Nanobody design against a Bacillaceae branched-chain amino acid aminotransferase

Target: MDFQEAYVERCDKETENVLAVEEASFLNNKISYFKEHKNEYMYIELDAFEAVKIDGLTLEMDDVFGTYSVMAGLKLQKKWEAAIKNFLDENLSGEGPKYSMLFNQQDGLWDLNFTLNYLTSFEENESISKAVQIIIDFLATLNNHIK

Starting nanobody, numbered sequentially along the chain: QVQLVESGGGPVEAGGSLRLSCAASGRTSSPHRMAWFRQAPGKEREFLSVLNWRFGTTSIADSVKGRFTMSRDPAKITVYLQMNGLKPEDTAVYYCAARGRGSRRKLRDPEEYDDWGQGTQVTVSS

All structures and effects on binding were computational predictions, and none was measured.

Variant 1. The H32K, G100A and S103G variant was predicted to gain a great deal of affinity and became the baseline. In CDR1, H32 had only grazed target E45, whereas K32 lay against target Y7. In CDR3, A100 brushed Y7, and G103 kept less of the serine's contact with target Y43. The binder shifted, and its R54 gained hydrogen bonds to the backbone of target E5 and E45. No single substitution could be credited.

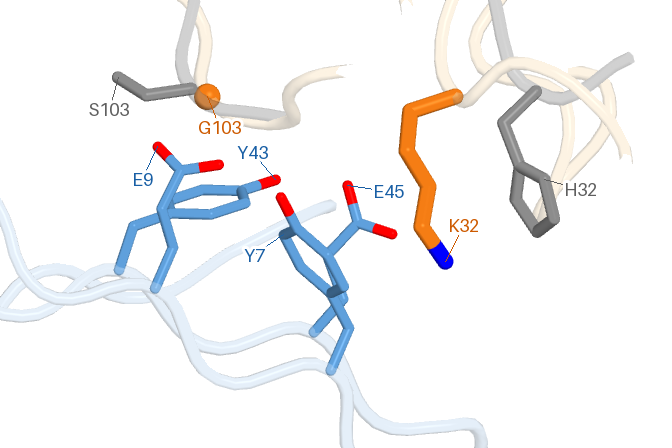
S103G and H32K near target Y7, E9, Y43 and E45, with old side chains in gray, new ones in orange and target residues in blue. Throughout, dashed lines are the polar contacts of just the one model drawn; a bond that most other predictions lack is treated as absent in the text.

Variant 2. The R54K, F55W and R101N variant looked like neither a better nor a worse binder in the model, so the baseline stayed. In CDR2, K54 kept the salt bridge to target D47 but lost arginine's backbone hydrogen bonds. W55 covered much the same patch as phenylalanine and hydrogen-bonded to the backbone of target D55. In CDR3, N101 replaced a salt bridge to target E9 with hydrogen bonds to Y7 and E9. Gains and losses may have cancelled.

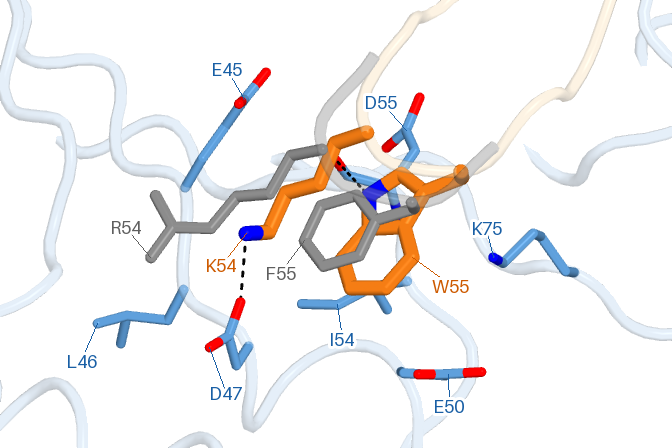
F55W and R54K near target E45, L46, D47, E50 and D55.

Variant 3. The computed verdict was that R54L, G103A and R108K weakened binding severely. The binder could no longer be placed reliably. Leucine could not reproduce the salt bridge from R54 to target D47, a plausible cause. However, a methyl group at position 103, or disturbance of the salt bridge from R108 to target D107, could also have contributed.

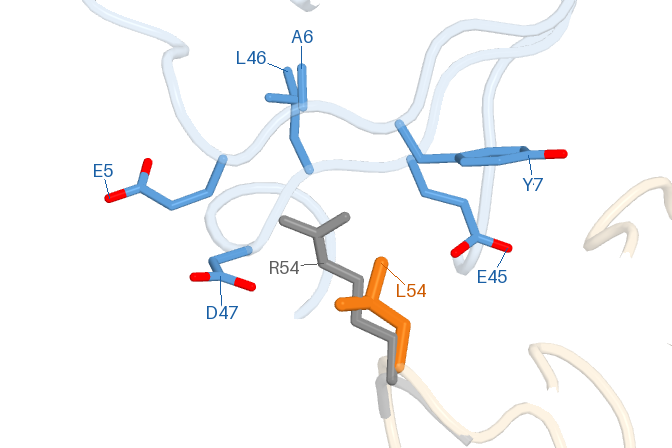
R54L laid onto the baseline pose, near target E5, E45, L46 and D47.

Variant 4. Under K32H and G103S, predicted affinity fell sharply, and no dependable complex emerged. These reversions left only A100 from variant 1, so the alanine was not enough alone. The earlier gain apparently needed K32 against target Y7, the small and flexible G103 beside target Y43, or both.

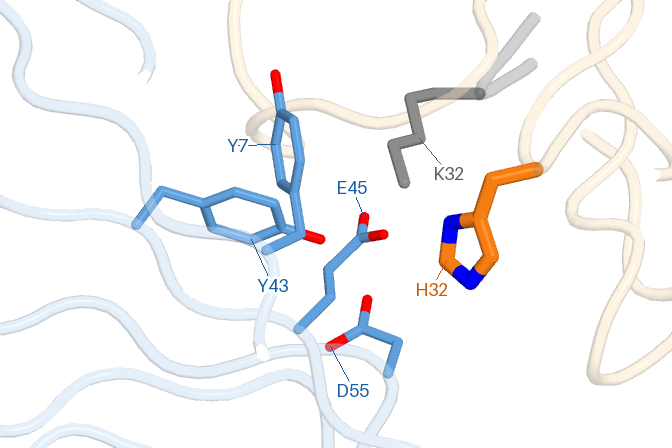
K32H near target Y7, Y43, E45 and D55.

Variant 5. After R54Y, the binder was expected to bind far more loosely, and its position became uncertain. This substitution isolated position 54, where arginine had paired with target D47 and hydrogen-bonded to the backbone of E5 and E45. Since lysine had been tolerated in variant 2, this acidic site seemed to call for a flexible, positively charged side chain.

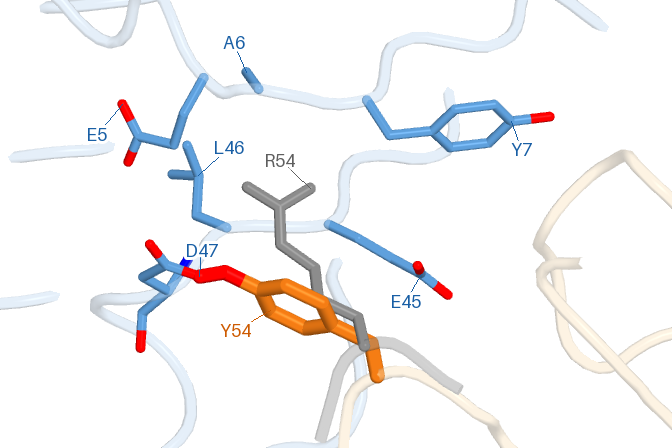
R54Y near target E5, E45, L46 and D47.

Variant 6. The N52Y, F55L and G103F variant was predicted to lose much of its affinity and had no trustworthy pose. N52 in CDR2 and G103 had both made only glancing contact around target Y43, and may have had no room for rings. Leucine also removed the aromatic face that F55 had laid on target L46, F49, E50 and D55.

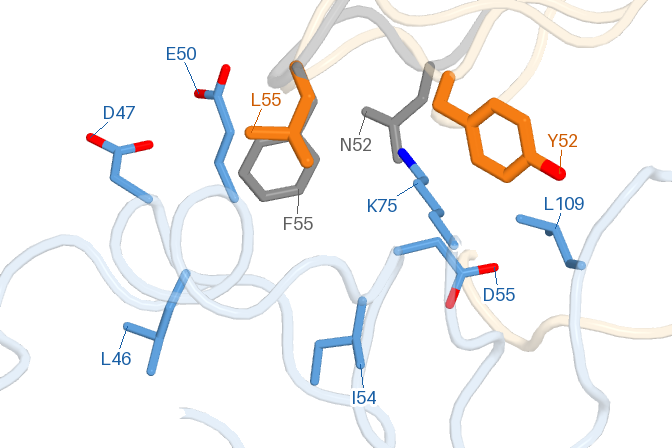
F55L and N52Y near target L46, D47, E50, D55 and K75.

Variant 7. The N52F and G103W variant looked like a much worse binder in the model, which again failed to settle on a complex. F55 was intact this time, so bulky replacements at 52 and 103 sufficed for the loss, though either could have been responsible. Light contact with the target evidently did not guarantee spare room.

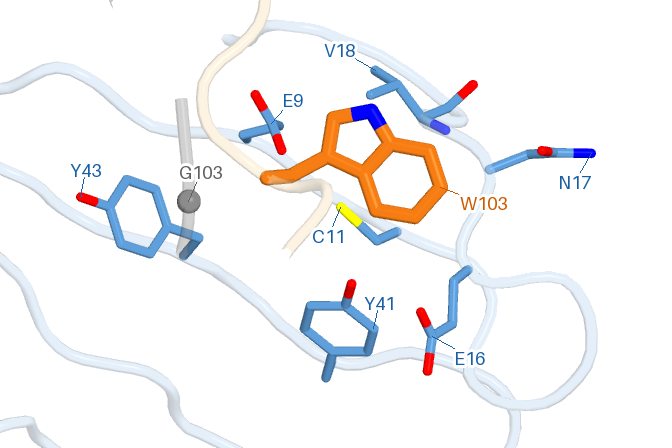
G103W laid onto the baseline pose, near target E9, E16, Y41 and Y43.

Variant 8. The prediction was that A100V, R101N and R105W greatly weakened binding. V100 lost alanine's light contact with target Y7, and N101 lay on target V18 without arginine's salt bridge to E9. R105 had paired with target E16, but W105 sat against target A72, G73 and L109 in a shifted pose. N101 had been tolerated in variant 2, which cast more suspicion on the other substitutions.

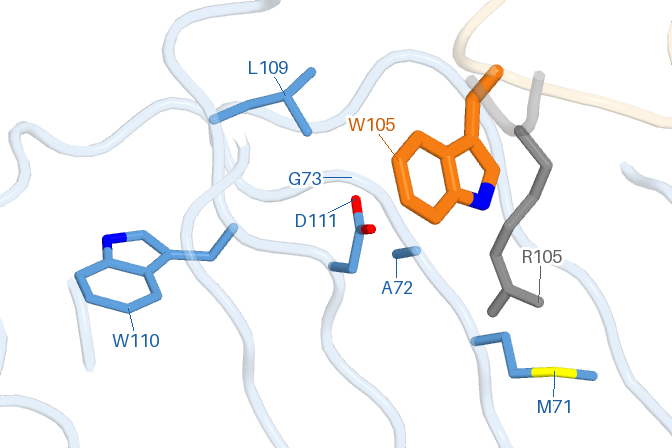
R105W, with the old binder laid onto the new pose, near target A72, G73 and L109.

Variant 9. Under R101H, predicted affinity rose, and the variant became the baseline. Histidine kept the contact with target V18 but gave up the salt bridge to E9 and a hydrogen bond to the backbone of E16. The contacts did not explain the gain, although a compact ring may have been easier to seat than a long arginine.

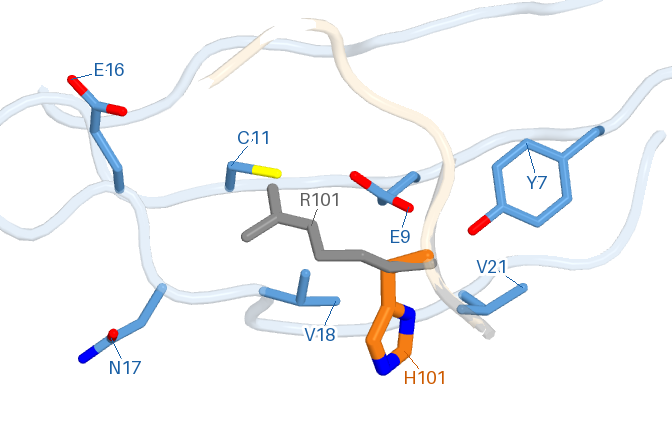
R101H near target Y7, E9, E16 and V18.

Variant 10. After R54N, A100R and G103Y, the binder was expected to bind much more loosely, and it could not be placed with confidence. Asparagine removed the charge that had engaged target E5 and D47. Large side chains also replaced A100 and G103, which had only skimmed the target around Y7, E9 and Y43. Lost charge, crowding or both could have been at work.

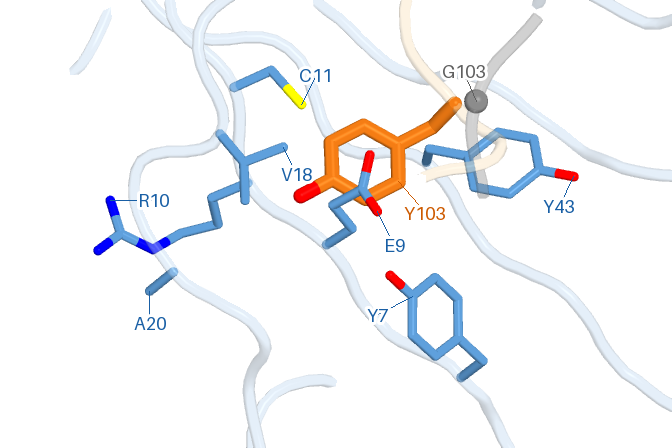
G103Y laid onto the baseline pose, near target Y7, E9, V18 and Y43.

Variant 11. The P31I variant was predicted to lose affinity. Neither side chain at this CDR1 position touched the target consistently, and new contacts from binder R105 to target Y41 and E60 did not account for a loss. Proline's rigid backbone may have helped hold the neighboring K32 and R33 in place.

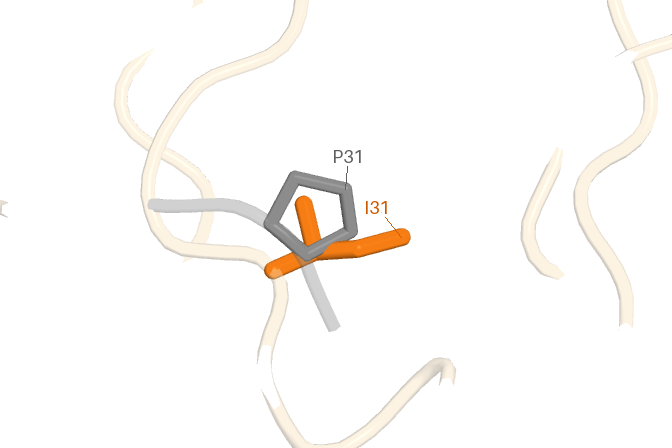
P31I, with no target residue close enough to be drawn.

Variant 12. The T58Y and R105A variant looked like a better binder in the model and became the baseline. In CDR2, Y58 lightly touched target Q106 as well as D107, which threonine had already reached. A105 still lay on target E16 but lost arginine's salt bridge to E9. The backbone of binder G103 now hydrogen-bonded to E9, and binder R104 rested on target Y43. Trimming position 105 may have let CDR3 settle, but the substitutions were not tested separately.

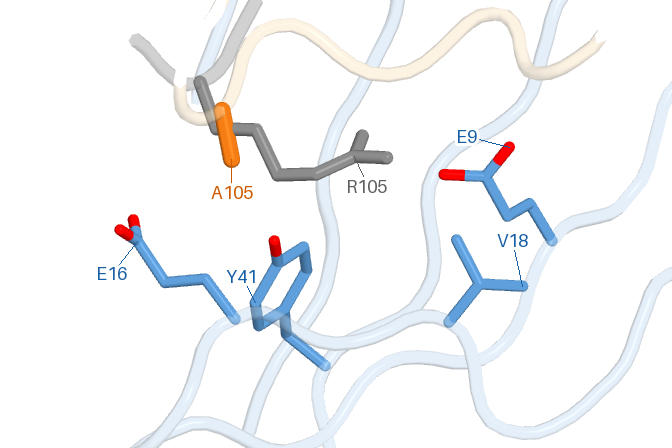
R105A near target E9, E16, V18 and Y41.

Variant 13. The computed verdict was that S59Y weakened binding substantially. In CDR2, serine had hydrogen-bonded to target D107, whereas tyrosine merely leaned on Q106 and D107. The backbone hydrogen bond between binder framework residue I60 and target Q106 also vanished, as did the bond from binder T57 to target D55. The ring probably pushed this edge of the interface apart.

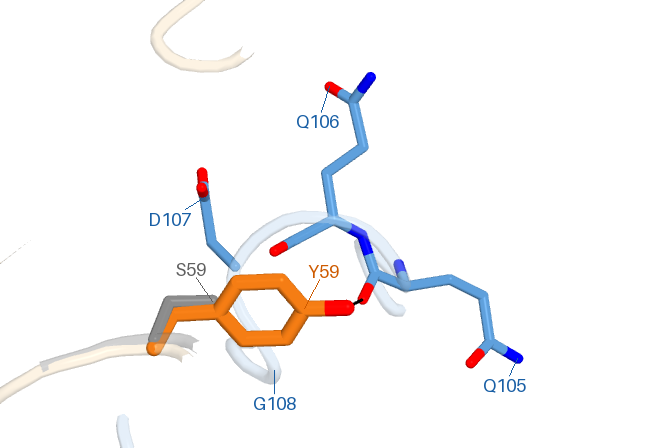
S59Y, with the old binder laid onto the new pose, near target Q105, Q106 and D107.

Variant 14. Under F55V and K106Y, predicted affinity dropped steeply, leaving no credible pose. Valine was probably too small to cover target E45, L46, F49 and D55 as phenylalanine had. In CDR3, tyrosine replaced a lysine that had hydrogen-bonded to target N17 and the backbone of T15, so the cause remained ambiguous.

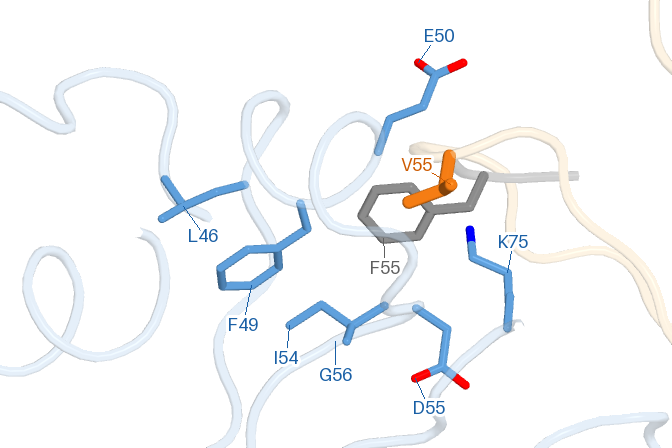
F55V near target L46, F49, E50 and D55.

Variant 15. After R54K, F55Y and K106Q, the binder was expected to bind more tightly, and all three were carried into the baseline. K54 preserved the salt bridges to target E5 and D47. Y55 kept a ring against target F49 and added a hydrogen bond to the backbone of L46, while binder K32 and R33 gained salt bridges to target E45. Binder Q106 made no lasting contact, so lysine's bonds there appeared dispensable. The tyrosine hydroxyl was a plausible, unproven source of the gain.

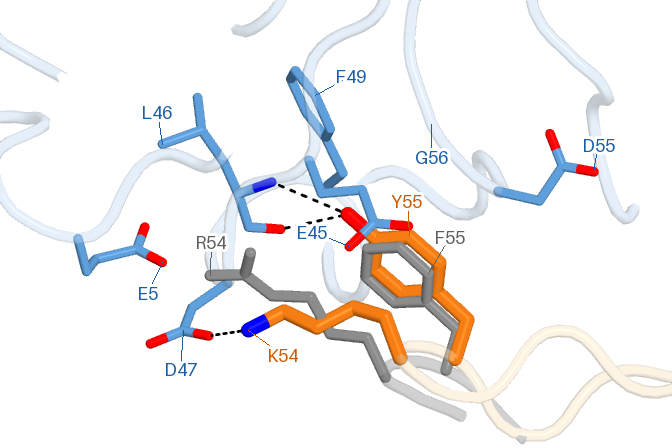
F55Y and R54K near target E5, E45, L46, D47, F49 and D55.

Variant 16. The K32F, K54R and H101R variant was predicted to lose affinity heavily, and its placement was unreliable. Arginines at 54 and 101 had both featured in earlier baselines, so suspicion fell on F32, though it was not isolated. Phenylalanine might have rested on target Y7 but could not replace lysine's salt bridge to E45.

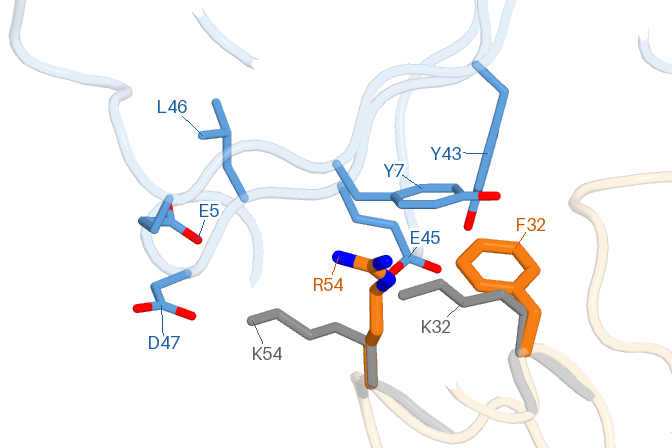
K54R and K32F laid onto the baseline pose, near target E5, Y7, E45 and D47.

Variant 15 was the best design overall, with a confidently modelled interface and far stronger predicted binding than the start.

Final nanobody: QVQLVESGGGPVEAGGSLRLSCAASGRTSSPKRMAWFRQAPGKEREFLSVLNWKYGTYSIADSVKGRFTMSRDPAKITVYLQMNGLKPEDTAVYYCAARAHGGRAQLRDPEEYDDWGQGTQVTVSS

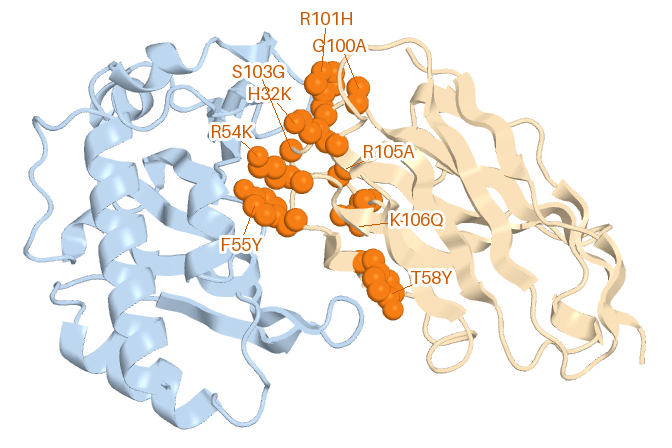
The final complex, with the target in pale blue, the binder in pale orange and side chains that differ from the start as orange spheres.

The predictions favored positive charge at the target's acidic patch: binder K32 and R33 against E45, and lysine or arginine at 54 against E5 and D47. They favored an aromatic ring at binder position 55 beside target F49, with tyrosine in the best design. A small, polar S59 suited target D107 and probably let the backbone of binder I60 meet target Q106. In CDR3, they favored H101 against target V18 and glycines at 102 and 103, whose backbone bonded to target E9. Binder R104, which was never varied, paired with target E60.

Extra charge was not always useful, since designs that dropped R101, R105 or K106 improved in the predictions. The changes to avoid were uncharged residues at binder position 54, tyrosine at 59 and isoleucine in place of P31. On weaker evidence from combined substitutions, the predictions also disfavored losing K32, aliphatic residues at 55 and larger side chains at 52, 100 or 103.